# Reshaping a minibinder against a BrnT family toxin

The target is a BrnT family toxin from Coraliomargarita sinensis, and the binder is a 94-residue miniprotein.

Target sequence: MYGDYEWHEPKNTLNRKKHGIDFREAVSVFDDERVMFFHDEKHSTTEDRFYAVGRMANGEIITVRFTMRERVRIFGANKVRKHRKYYEGETAY

Starting binder: QINPKYSPAYDRLQGIALRFEIKYNRLMRELNATDDKERRREIKEEIFESFEKTKERVEKLVSESPPDDDLLREAADDVFKEIDYLREEILKLQ

The two are predicted to dock like this:
Amino acid sequence: MYGDYEWHEPKNTLNRKKHGIDFREAVSVFDDERVMFFHDEKHSTTEDRFYAVGRMANGEIITVRFTMRERVRIFGANKVRKHRKYYEGETAY
Amino acid sequence: QINPKYSPAYDRLQGIALRFEIKYNRLMRELNATDDKERRREIKEEIFESFEKTKERVEKLVSESPPDDDLLREAADDVFKEIDYLREEILKLQ
């Protein structure tokens, strides 16, 4: 448990190895006043999946993938260039 | 456009609903963790306030959006129905 959030720790370990992002840091995007939320229709089969695009406490803009249970269940966090561009409102990268 | 199926207004409504659900779940955990009658009353009042604020935000968003956005209107109705359901459940407690 981590406040309003939860995750399977092996998933966090894999995310750190693959993307260099720890879920403990990633959830700070939910404190970003400009955070944006999207439904992940493609991957919402047995339960609804979502992602948040926002700025971490360290200043980086990332995408956090989650589902809603009693707590916010985090299952992925990484940088997505198109999402960062959308968040910043820029047309080029 | 990140979700080409959904309007920007639909995505904003999704955010309103998600932030509401996060807060509601937290307040319910706090409510279920105490037997103190005064504290329970205070938490229930916070829950009701959150219902009203969420309804206001969704109503405003819908009023500012094209009347033919059927997915938005369906999603808004779902939020209103969920809030009405939760209100009835909270009123049964204590």

The binder meets the target through its N-terminal loop and first helix. In the loop, I2 rests against target F38, Y51, H83 and Y86, while N3, K5 and Y6 make polar contacts with target H39 and E41. Along the helix, binder L18 and I22 cover a hydrophobic surface that includes target F30, F37, F50 and M68. Farther on, binder R26 and R29 form salt bridges with target D4.

All structures and binding effects here are computed estimates that experiments would have to confirm. Each mutant is built from, and compared with, the best design so far, called the incumbent.

## 1. D11E

Binder D11, in the first helix, lies against target F38. If the binder takes on D11E, its engagement with the target will likely be impaired. Glutamate finds no stable partner, and the binder moves, costing its I2 most of its aromatic neighbours. A longer acid probably suits this nonpolar spot poorly.

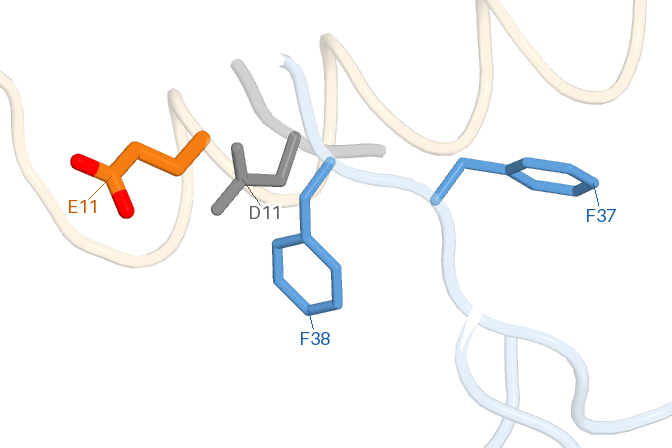
D11E near target F37 and F38, with the old side chain gray, the new one orange and target residues blue. Only one of the repeated predictions is pictured each time, with dashes for its possible hydrogen bonds; a bond that most other predictions lack is treated as absent in the text.

## 2. N3D

Binder N3 hydrogen-bonds to the backbone of target H39. With N3D, binding is expected to decrease relative to the incumbent. That bond disappears, and binder K5 and Y6 let go of target E41 as the binder repositions. Aspartate lacks the amide's hydrogen-bond donor and may be repelled by E41.

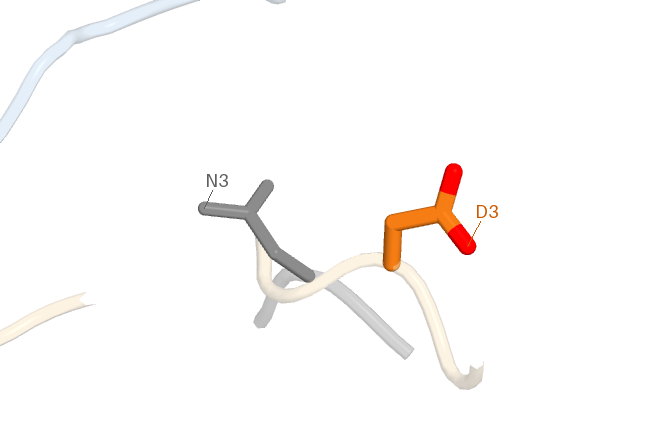
N3D, with the old binder laid onto the new pose and no target residue close enough to draw.

## 3. Y6I/R29E

Binder Y6 hydrogen-bonds to target E41. Binder R29 pairs with target D4, bonds to the E70 backbone and lies along R71. Predicted engagement by the Y6I/R29E mutant wanes sharply, and no reliable binding arrangement emerges. Losing the hydroxyl and placing an acid near D4 could both contribute.

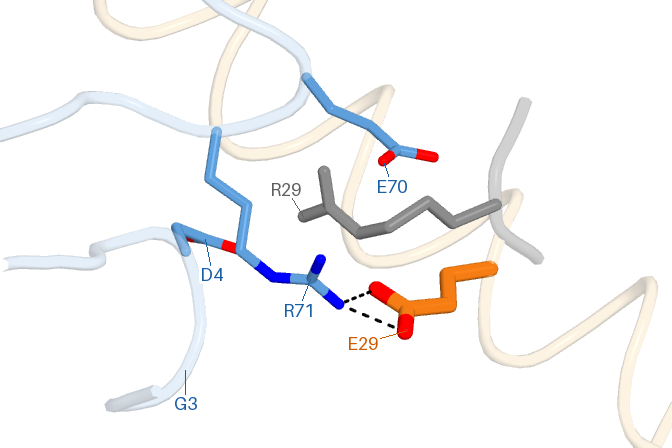
R29E beside target G3, D4, E70 and R71.

## 4. Y6L

This replacement changes only the binder tyrosine that bonds to target E41. Introducing Y6L decreases predicted affinity. Leucine makes no lasting contact, the binder shifts, and its K5 also loses E41. The tyrosine hydroxyl seems to help tether the loop.

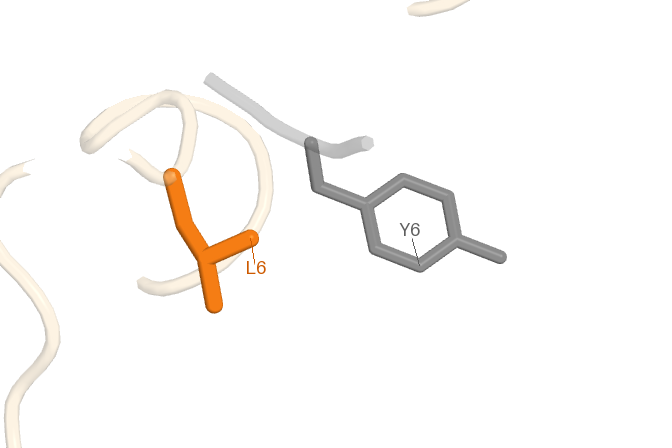
Y6L, with the old binder laid onto the new pose and no target residue close enough to draw.

## 5. R26K/R29D

Both of these binder arginines form salt bridges with target D4. If the binder takes on R26K/R29D, its engagement will likely be severely impaired. The complex cannot be modelled with confidence. Aspartate might repel D4, and lysine might hold it less well, but the two effects cannot be separated here.

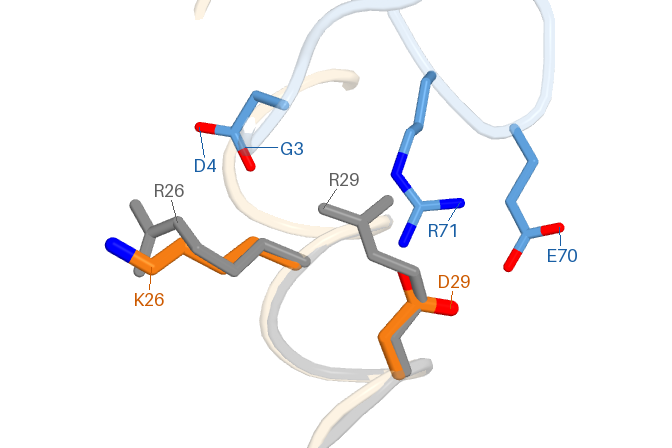
R26K/R29D near target G3, D4, E70 and R71, with the mutant laid onto the earlier design's pose.

## 6. R19K

Binder R19 lies against target F37 and hydrogen-bonds to the backbone of target D32. With R19K, binding is expected to increase relative to the incumbent. Lysine keeps the F37 contact but drops the hydrogen bond, so the contacts do not explain the gain. This mutant becomes the incumbent.

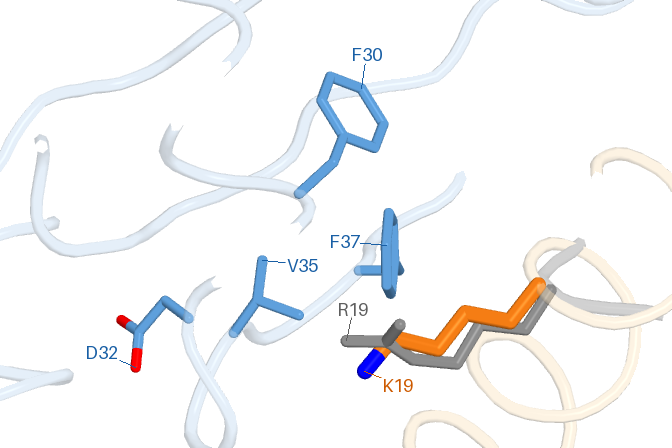
R19K among target F30, D32, V35 and F37.

## 7. L18Q

Binder L18 nestles among target F37, F50, F66 and M68. Modelled engagement by the L18Q mutant falls steeply. Glutamine retains only F37 and F66, and the displaced binder loses its links to target E41. A polar amide is probably costly to bury in so hydrophobic a patch.

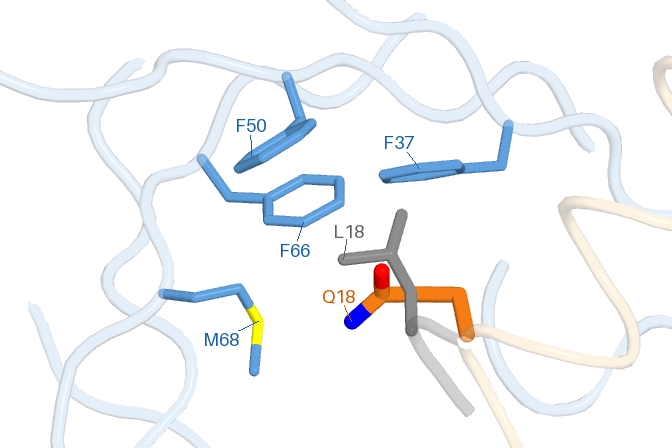
L18Q among target F37, F50, F66 and M68.

## 8. K19P/R29Y

Binder K19 touches target F37, while binder R29 contacts target D4, E70 and R71. Introducing K19P/R29Y greatly decreases predicted affinity and leaves the binder's placement uncertain. Proline tends to disrupt helices, and tyrosine cannot form a salt bridge, so either could be responsible.

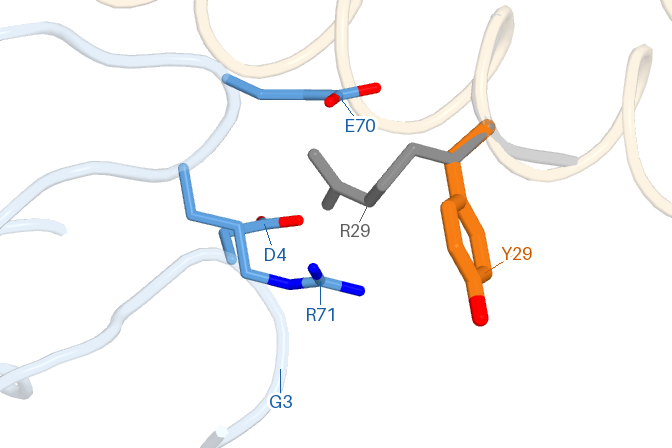
R29Y near target G3, D4, E70 and R71, with the mutant laid onto the earlier design's pose.

## 9. G15I

Binder G15, in the first helix, just grazes target F37. If the binder takes on G15I, its engagement will likely be badly impaired. No dependable docking is found. The helix probably passes too close to the target here to admit a branched side chain.

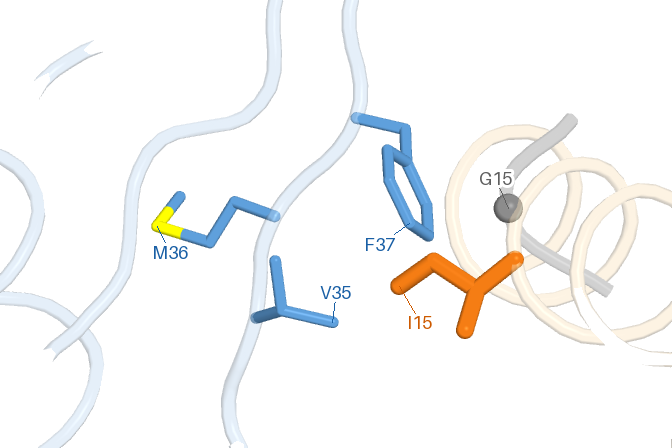
G15I beside target V35, M36 and F37.

## 10. Q1W/I2M

Binder Q1 has no stable partner, whereas I2 sits against target F38, Y51, H83 and Y86. With Q1W/I2M, binding is expected to decrease relative to the incumbent. Tryptophan takes over that site, and methionine keeps only F38 and Y86. The pair may simply trade one occupant for a less suitable one.

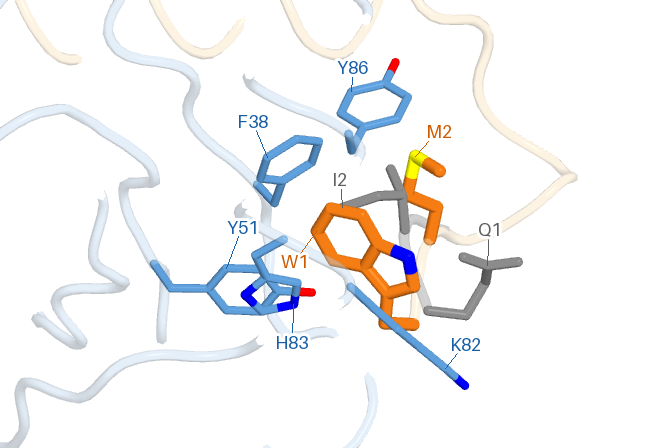
Q1W/I2M near target F38, Y51, K82, H83 and Y86.

## 11. I2W/R26Q

Binder I2 occupies that same aromatic site, and binder R26 pairs with target D4. Predicted engagement by the I2W/R26Q mutant wanes markedly. Tryptophan reaches only target F38 and Y86. Glutamine still touches D4 and bonds to target Y5, but the salt bridge is gone and the binder moves. Added bulk, lost charge or both may be the cause.

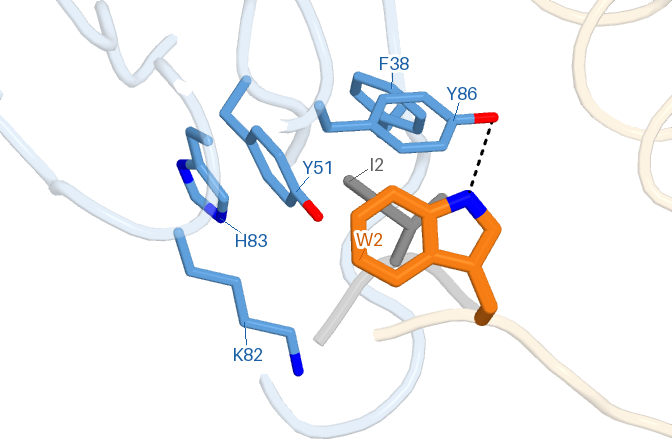
I2W near target F38, Y51, K82, H83 and Y86.

## 12. R26K

Here the binder arginine at 26, paired with target D4, is replaced alone. Introducing R26K greatly decreases predicted affinity. Lysine touches D4 without forming the salt bridge, and the binder slips, losing contacts as far away as its Y6. Positive charge alone seems insufficient, and arginine's reach and forked hydrogen bonding probably matter. This replacement could also account for the result of mutant 5.

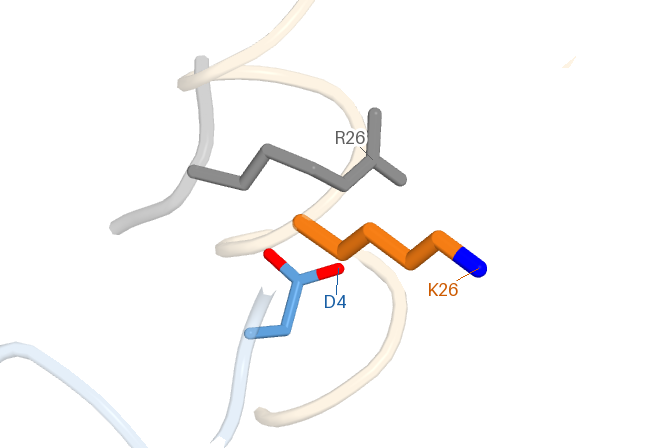
R26K beside target D4.

## 13. D11W

Binder D11 still rests against target F38. If the binder takes on D11W, its engagement will likely be enhanced. Tryptophan spreads across target M36, F38 and Y86, hydrogen-bonds to Y86, and gains a backbone-to-backbone bond with F37. The binder resettles and gives up its bonds to target E41. A broad ring plausibly suits this surface better than either acid, and D11W joins R19K in the incumbent.

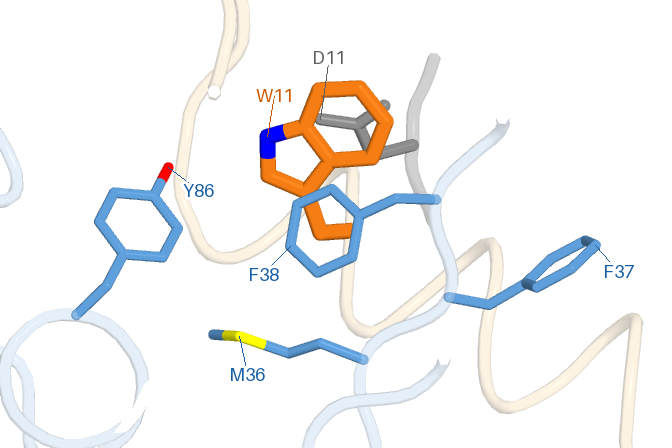
D11W among target M36, F37, F38 and Y86.

## 14. K19M/N25T

In this incumbent, binder K19 bonds to the backbone of target D32 and touches V35, while binder N25 brushes target E70. With K19M/N25T, binding is expected to decrease. Methionine contacts target D31 and V35 without the hydrogen bond, threonine stays marginal, and binder L18 loses target M68. Removing a positive charge beside acidic residues may contribute, though neither replacement is tested alone.

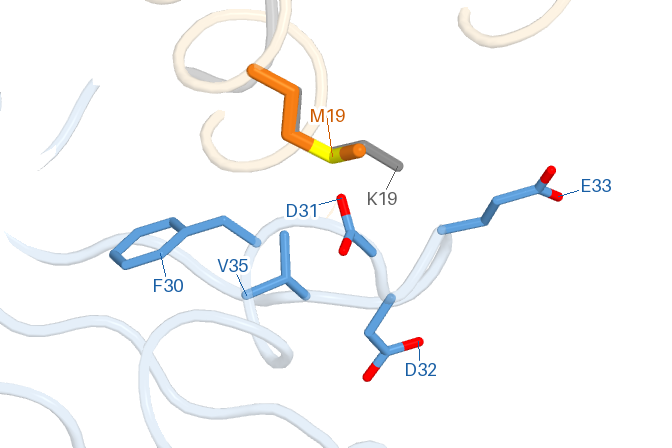
K19M near target F30, D31, D32, E33 and V35.

## 15. Q1D/Q14L

Binder Q1 now hydrogen-bonds to target D40, and binder Q14 touches target F37. Predicted engagement by the Q1D/Q14L mutant intensifies. Aspartate only skims target K82, K85 and Y86, while leucine settles among target F37, F38, H39 and F50. Binder Y6 regains target E41, and W11 gains H39 but loses M36 and its backbone bond. Better hydrophobic packing is a plausible reason, but the credit belongs to the pair, and both are carried forward.

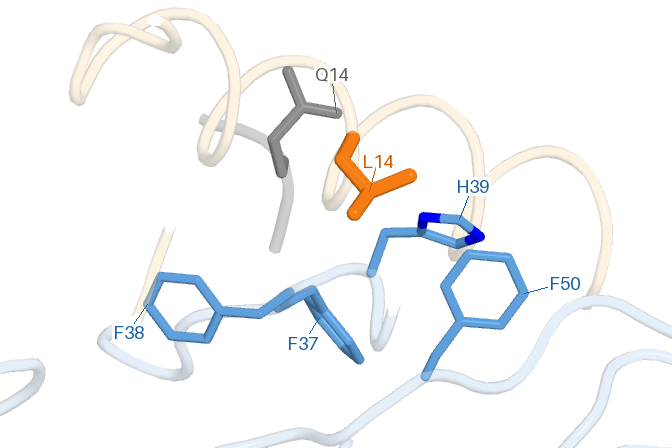
Q14L among target F37, F38, H39 and F50.

## 16. L18I

Binder L18 again lies among target F37, F50, F66 and M68. Introducing L18I leaves predicted affinity essentially unchanged. Isoleucine keeps the same neighbours, which suggests, alongside L18Q, that hydrophobicity matters more here than exact branching. The incumbent retains leucine.

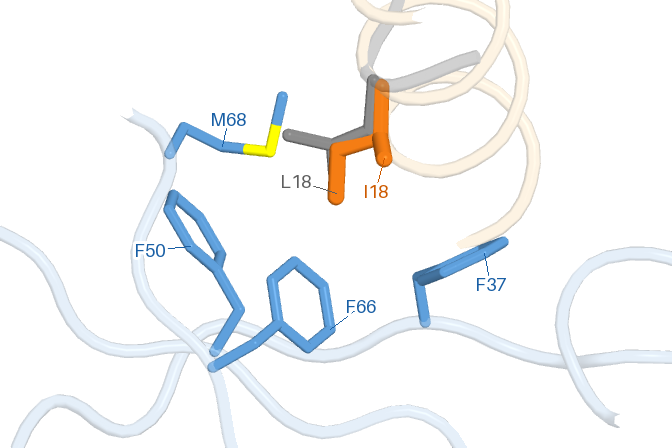
L18I among target F37, F50, F66 and M68.

## 17. N3K

Binder N3 now only brushes target E41. If the binder takes on N3K, its engagement will likely be impaired. Lysine forms no persistent contact despite the nearby acid. The contacts offer little explanation, and the incumbent stands.

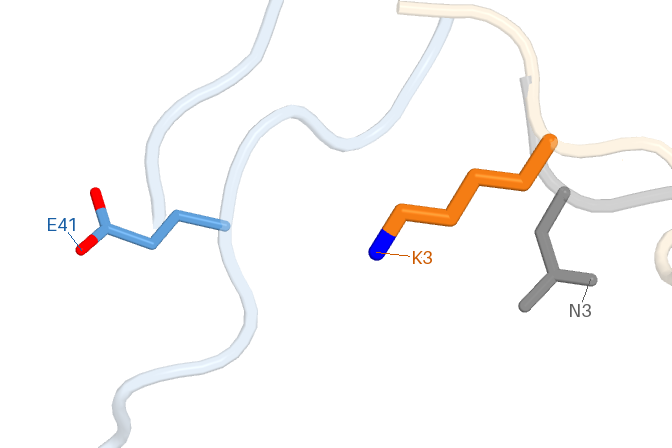
N3K near target E41.

## The resulting design

The best design is mutant 15, carrying Q1D/D11W/Q14L/R19K. It is predicted to bind far better than the starting design, and its interface is modelled with confidence.

Final binder: DINPKYSPAYWRLLGIALKFEIKYNRLMRELNATDDKERRREIKEEIFESFEKTKERVEKLVSESPPDDDLLREAADDVFKEIDYLREEILKLQ

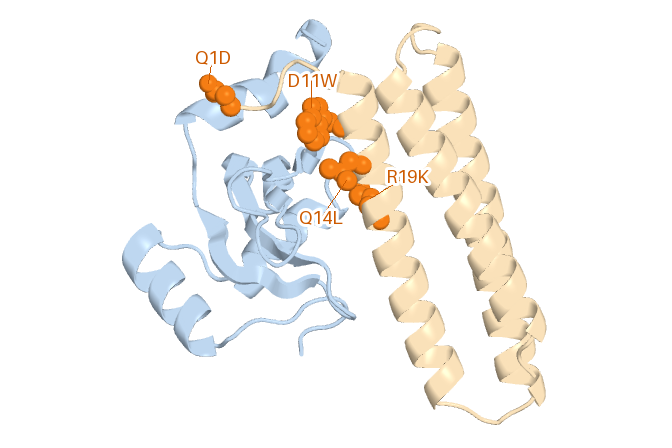
The whole final complex, with the target pale blue, the binder pale orange and side chains that differ from the start as orange spheres.

## What this target wants

The predictions favor hydrophobic side chains along the binder's first helix, facing target F37, F38, F50, F66 and M68. That means tryptophan at 11, leucine or isoleucine at 18, and probably leucine at 14, which is tested only together with D1. Glycine at 15 appears to let the helix lie close. Binder I22 extends the packing to target F30 and V72, though it is never varied.

At the far end of this surface, the predictions favor arginine at binder position 26 to pair with target D4. Binder R29 shares that partner and looks worth keeping, although it is only replaced in double mutants. Lysine is preferred to arginine at 19. In the binder's loop, the favored residues are tyrosine at 6 to reach target E41, asparagine at 3 and, on evidence from double mutants alone, isoleucine at 2 against target F38 and Y86.

The models argue against a longer acid at binder position 11, bulk at 15, a polar residue at 18, a charge at 3, loss of the hydroxyl at 6, and even the conservative swap to lysine at 26.